Biochemist: A loop glutamine sits at the centre of this site, on a type II toxin-antitoxin system PemK/MazF family toxin from Cyanophyceae. The binder is a nanobody, numbered sequentially rather than by an antibody scheme.

The target is: MESNLITRGYPRQGEIFLCRALRQLGDTKKRPVVVVSLDLRNELSDSVIVVPFTSNLTGINNPTRILIAAGEGGLQADSLAVCENVSALRQIFLEQGPYGQISRESLERIQIGIQLAIAVY

The starting nanobody is: QVQLVESGGGLVQAGGSLRLSCAASGSISSGNNPGWYRQAPGKQRDFLAVIQDSGSTNYADSVKGRFTISRDNAKNTAYLQMNSLKVEDTAVYYCAAADKDFTGPDYWGQGTQVTVSS

Here is the predicted structure of the unmutated complex.
Amino acid sequence: MESNLITRGYPRQGEIFLCRALRQLGDTKKRPVVVVSLDLRNELSDSVIVVPFTSNLTGINNPTRILIAAGEGGLQADSLAVCENVSALRQIFLEQGPYGQISRESLERIQIGIQLAIAVY
Amino acid sequence: QVQLVESGGGLVQAGGSLRLSCAASGSISSGNNPGWYRQAPGKQRDFLAVIQDSGSTNYADSVKGRFTISRDNAKNTAYLQMNSLKVEDTAVYYCAAADKDFTGPDYWGQGTQVTVSS
Repeated sequence: MESNLITRGYPRQGEIFLCRALRQLGDTKKRPVVVVSLDLRNELSDSVIVVPFTSNLTGINNPTRILIAAGEGGLQADSLAVCENVSALRQIFLEQGPYGQISRESLERIQIGIQLAIAVY
Repeated sequence: QVQLVESGGGLVQAGGSLRLSCAASGSISSGNNPGWYRQAPGKQRDFLAVIQDSGSTNYADSVKGRFTISRDNAKNTAYLQMNSLKVEDTAVYYCAAADKDFTGPDYWGQGTQVTVSS
């Protein structure tokens, strides 16, 4: 039996959760996400900013997709953080976790991937 | 529905060994990557080990070289061989499986207690 265990506090930057499927948008599956928003923002808001993962590695050469190895952050497969899909999410949609926290180095690579996805010319 | 049941926990002296088993039953899509986690009282659940369909294994630094994950697909069972146990390894140990299309743990066992005494 597993419950949503954010029983005290708020999601921390770099933590990985399973996000609910957003059925009104056609999602049928939960997905892992990493929290990229600052701890202070996560504490003071009912939302977080996240980057989702995919196990489909065909986009690995895209500079906005950052490879995170199985085991890091509690992931069970090699995964790409899809930085161009950065989005806001209500904290209550973080249904399971945290399962771990990614390294500082990986977080920095994801931050650069987000910057590249939204960068000005 | 998938059920995961851990076994093999118990009390062991520091320096000793235990082998945990995780038997899966029910429908499990092919490609589940079994993983082991642990949770000490008052702490977050920590990743320990995962084995992917390719046979590739990954370990948390705290257990690398001491713990070995393996699986027996015919028995639908994953194992965690734990050697050179330390008092710091005392925790409830959980196995988890991911659906083929998920990269994070989705199904969990109820846990097995491991206690390492000095």

Structural biologist: That glutamine is target Q76, surrounded by the nanobody's CDR loops and framework Y37. Every structure and binding effect here is predicted, not measured.

Biochemist: What does N33L+K100T do, in CDR1 and CDR3?

Structural biologist: Predicted affinity decreases sharply. Binder N33 hydrogen-bonds with target Q76, while binder K100 has no steady partner. The mutant cannot be placed reliably. Leucine's nonpolar side chain may be responsible, but the substitutions are not separated.

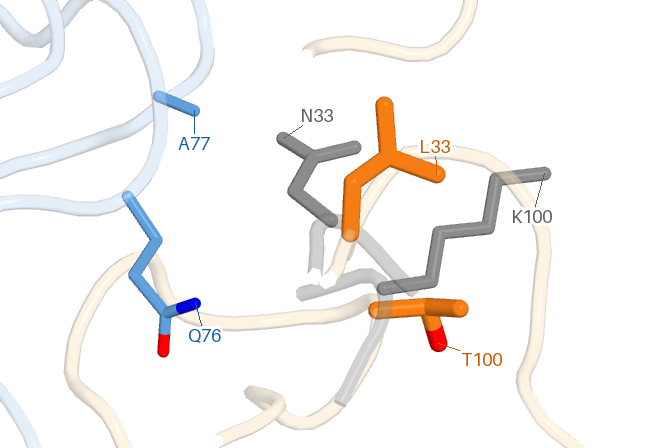
N33L+K100T is shown near target Q76 and A77, with old side chains gray, new ones orange and target residues blue. Only one of the repeated predictions is pictured each time, with dashes for its possible hydrogen bonds; the description keeps to bonds found in a majority of the models.

Biochemist: And N33W+T103P, in the same loops?

Structural biologist: This mutant is predicted to bind better and becomes the parent. W33 only grazes target Q76, but binder N32 gains a backbone hydrogen bond to it. P103 keeps threonine's backbone bond to Q76, loses the bond to target S79 and adds packing on target P32. Proline may brace the loop, though neither substitution can be credited alone.

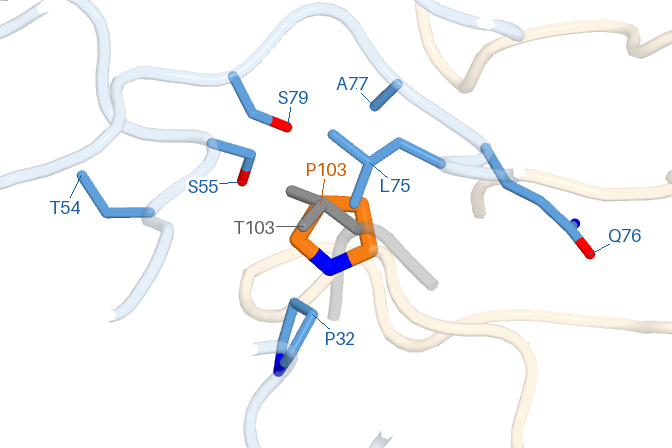
T103P is shown among target P32, S55, Q76, A77 and S79.

Biochemist: What about V50S in CDR2?

Structural biologist: The modelled interaction gets much weaker. Serine still touches target Q76 and even adds a hydrogen bond to its backbone, but binder Q44 loses target R8 and E15. The new bond may not repay the cost of burying a hydroxyl in place of valine.

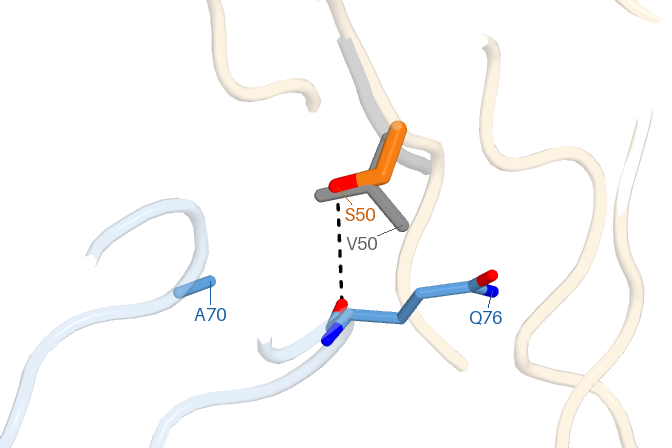
V50S is shown beside target A70 and Q76.

Biochemist: How does A98L+P103Y fare, within CDR3?

Structural biologist: It is predicted to be very damaging. In the parent, A98 rests on target Q76, and P103 against target P32, S55 and A77. No dependable complex emerges, perhaps because the larger side chains crowd this surface.

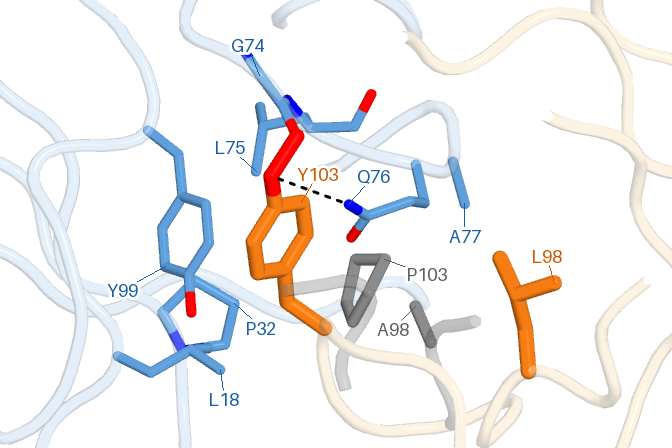
A98L+P103Y is shown with target L18, P32, Q76, A77 and Y99.

Biochemist: And A96I, at the base of CDR3?

Structural biologist: Predicted affinity decreases steeply, leaving the binding position uncertain. Binder A96 hardly touches target Q76 beyond a backbone hydrogen bond, so branched isoleucine plausibly obstructs that approach.

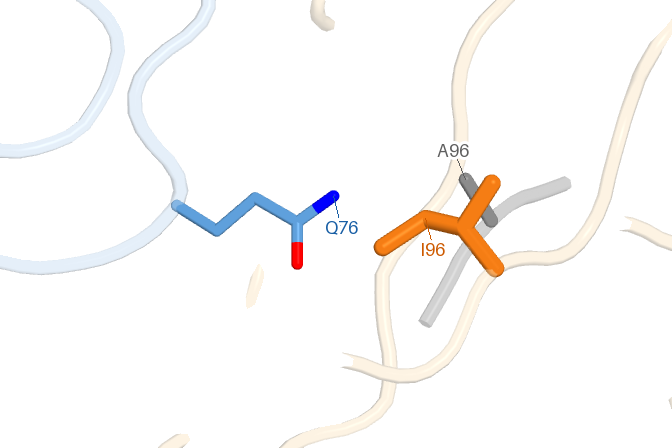
A96I is shown next to target Q76.

Biochemist: What happens with N58I+A98N, across CDR2 and CDR3?

Structural biologist: It is predicted to impair binding severely. The parent's N58 lies against target A70, and its A98 against target Q76. Without a trustworthy mutant structure, the contacts cannot say which substitution matters.

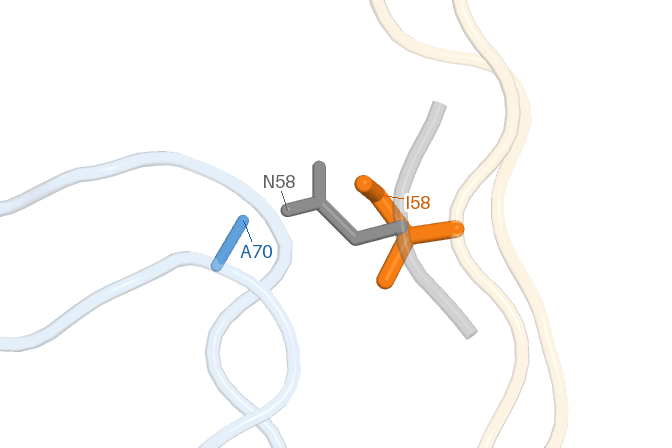
N58I is shown beside target A70.

Biochemist: And D106Q in CDR3?

Structural biologist: Predicted affinity increases, and this becomes the parent. Aspartate's salt bridge with target K30 gives way to packing on that lysine. Contact with target L18 and the backbone bond to target Q96 persist, though the side-chain bond to Q96 goes. A longer, neutral side chain may better suit this partly hydrophobic patch.

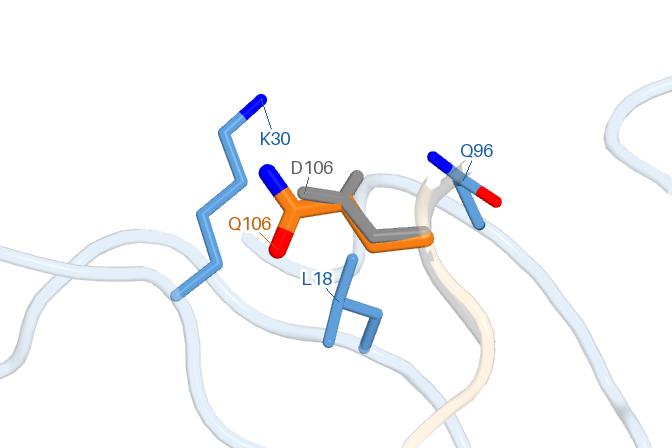
D106Q is shown with target L18, K30 and Q96.

Biochemist: What does D99Y+D101E do in that loop?

Structural biologist: The mutant is predicted to bind far worse. Tyrosine loses D99's contact with target K29. E101 forms a salt bridge with K29 but gives up D101's backbone bonds to target T54 and S55, suggesting that a charge pair cannot replace a well-seated loop.

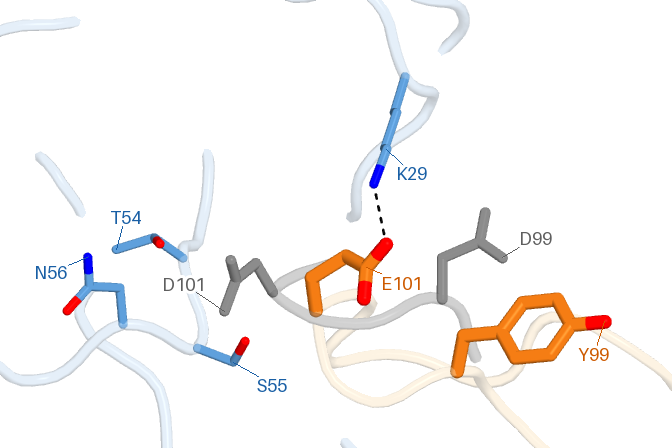
D99Y+D101E is shown near target K29, T54, S55 and N56.

Biochemist: And D101G alone?

Structural biologist: The modelled interaction gets weaker. Glycine keeps a backbone bond to target S55, but loses the bond to T54 and the main-chain pairing with S55. Its flexibility probably loosens the loop.

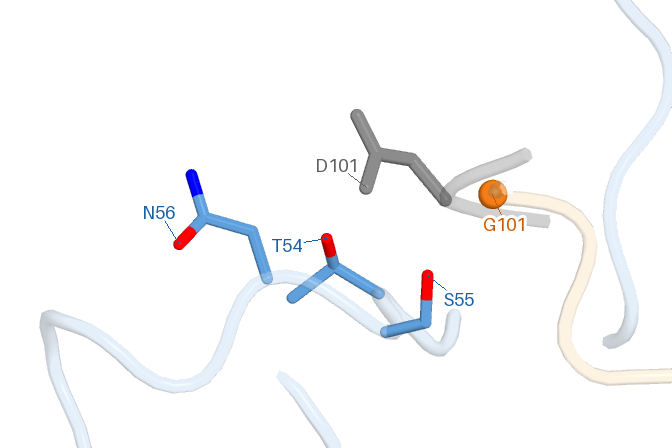
D101G is shown beside target T54, S55 and N56.

Biochemist: How about V50Y+P105F, in CDR2 and CDR3?

Structural biologist: It is predicted to be highly damaging, with no credible docking. The parent's V50 touches target A70 and Q76, and its P105 touches target Q76 and Y99. Aromatic rings may not fit at one or both positions.

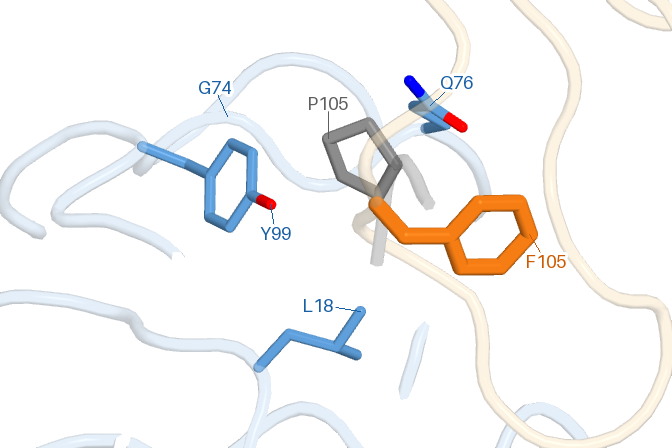
P105F is shown with target L18, G74, Q76 and Y99.

Biochemist: And A97Y+P103Y, both in CDR3?

Structural biologist: Predicted affinity decreases greatly. Binder A97 merely brushes target Q76, whereas P103 nestles against target P32, T54, S55 and A77. As with the earlier P103Y mutant, the complex is unresolved, which casts suspicion on that tyrosine without isolating it.

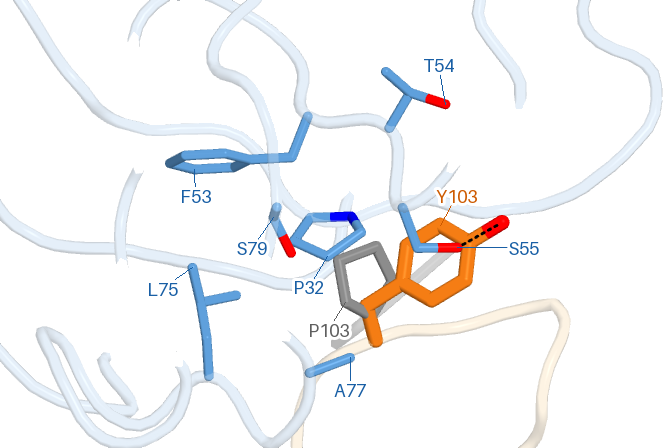
P103Y is shown among target P32, F53, T54, S55 and A77.

Biochemist: What about the neighbouring F102Q?

Structural biologist: That is predicted to impair binding strongly. Phenylalanine lies against target D27, K29 and R31, while glutamine only skims target L18 and Q76 as the nanobody shifts. The ring probably anchors CDR3 against the long lysine and arginine side chains.

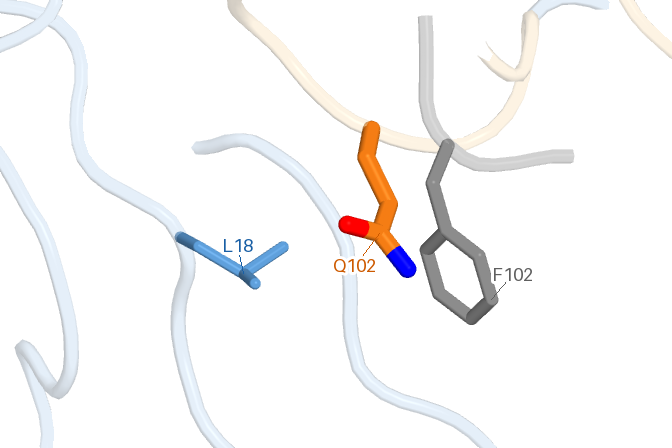
F102Q is shown near target L18, with the old binder laid onto the new pose.

Biochemist: What comes of N32D+G35F in CDR1?

Structural biologist: It is predicted to bind much worse and has no reliable placement. The parent's N32 bonds to target Q76 through its backbone, and G35 sits just within reach of Q76. Added charge or bulk could disturb that arrangement.

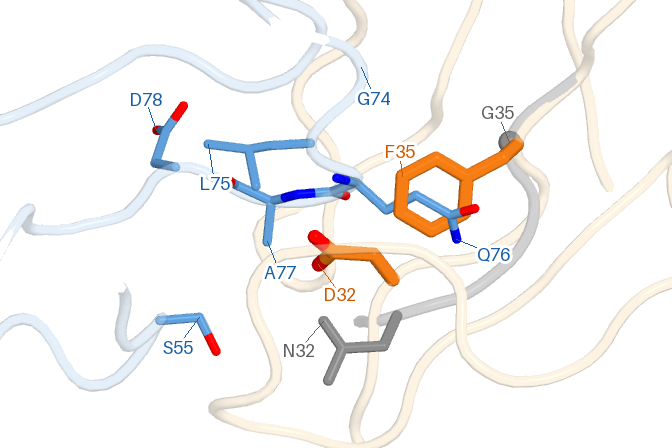
N32D+G35F is shown laid onto the parent's pose, near target S55 and G74 through D78.

Biochemist: And A97Y+P103A in CDR3?

Structural biologist: The modelled interaction gets far weaker. Y97, like alanine, scarcely meets target Q76. A103 keeps the backbone bond to Q76 and contact with target A77, but loses target P32, T54 and S55. That suggests proline's ring matters, although A97Y may contribute.

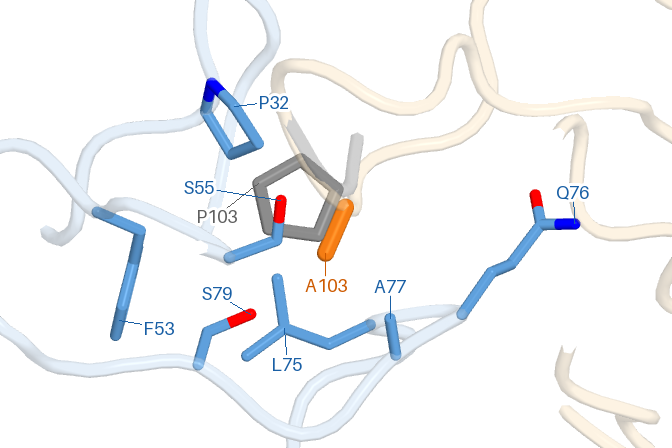
P103A is shown with target P32, S55, Q76 and A77.

Biochemist: How does G35F+P105R fare, in CDR1 and CDR3?

Structural biologist: Predicted affinity decreases markedly. F35 reaches target G71 and Q76, but R105 loses proline's hold on target Y99. The nanobody moves, and its Y37 loses hydrogen bonds to target G74 and Q76. Either larger residue might force the move.

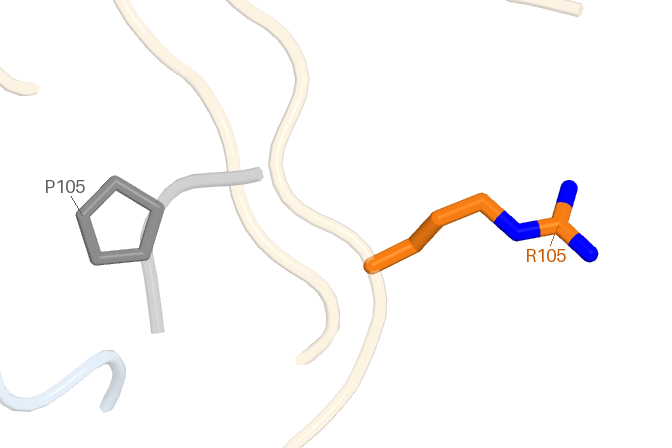
P105R is shown with the old binder laid onto the new pose and no target residue close enough to draw.

Biochemist: And W33N+A98P, in those same loops?

Structural biologist: It is predicted to be advantageous and becomes the parent. Restored N33 hydrogen-bonds with both the side chain and backbone of target Q76, and binder P98 presses against that glutamine. Framework Y37, R45 and F47 gain contacts with target Y99, while binder P105 loses its hydrogen bond there. Either substitution, or both, could drive the gain.

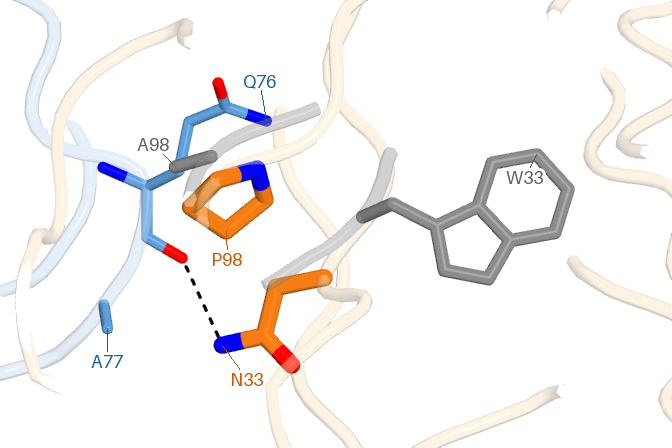
W33N+A98P is shown beside target Q76 and A77.

Biochemist: What about N33S+P98N at those positions?

Structural biologist: This mutant is predicted to bind far worse. Serine preserves the hydrogen bonding with target Q76, but N98 makes only glancing contact, and those framework contacts with target Y99 disappear. Losing proline seems the likelier cause, though it is not isolated.

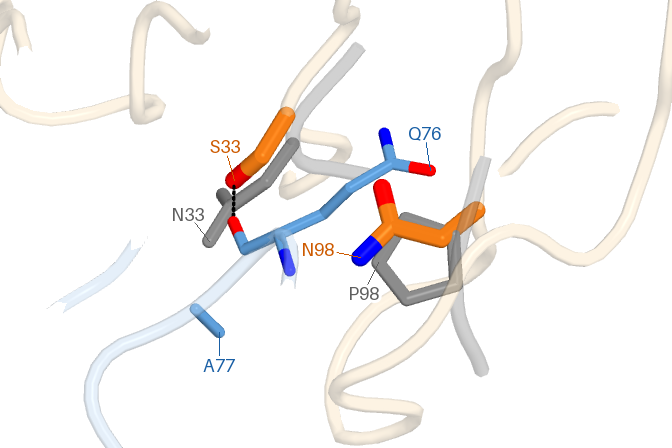
N33S+P98N is shown near target Q76 and A77.

Biochemist: Which design is best overall?

Structural biologist: The one carrying A98P+T103P+D106Q, which has a confidently modelled interface and is predicted to bind far better than the start: QVQLVESGGGLVQAGGSLRLSCAASGSISSGNNPGWYRQAPGKQRDFLAVIQDSGSTNYADSVKGRFTISRDNAKNTAYLQMNSLKVEDTAVYYCAAPDKDFPGPQYWGQGTQVTVSS

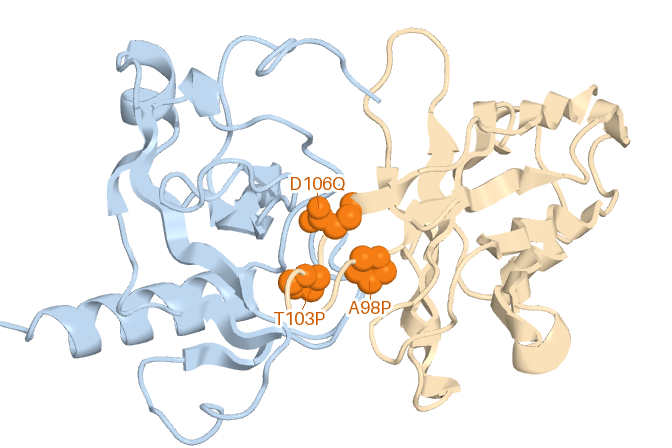
The whole final complex is shown with the target pale blue, the binder pale orange and side chains that differ from the start as orange spheres.

Biochemist: So what does this target want from a binder?

Structural biologist: The predictions favor enclosing target Q76, with hydrogen bonds from binder N33, Y37 and the backbone of a small A96, plus compact nonpolar packing from binder V50 and P98. Binder Q52 and N58 add polar contacts around target D78 and A70, while the framework meets target Y99.

In CDR3, they favor aspartate at 101, with its backbone against target T54 and S55, an aromatic ring at 102, proline at 103 and neutral glutamine at 106. They argue against serine at 50, branching at 96, glycine at 101 and glutamine at 102. Bulky residues at binder positions 35, 50, 97, 98, 103 and 105 also look risky, although that evidence comes only from paired substitutions.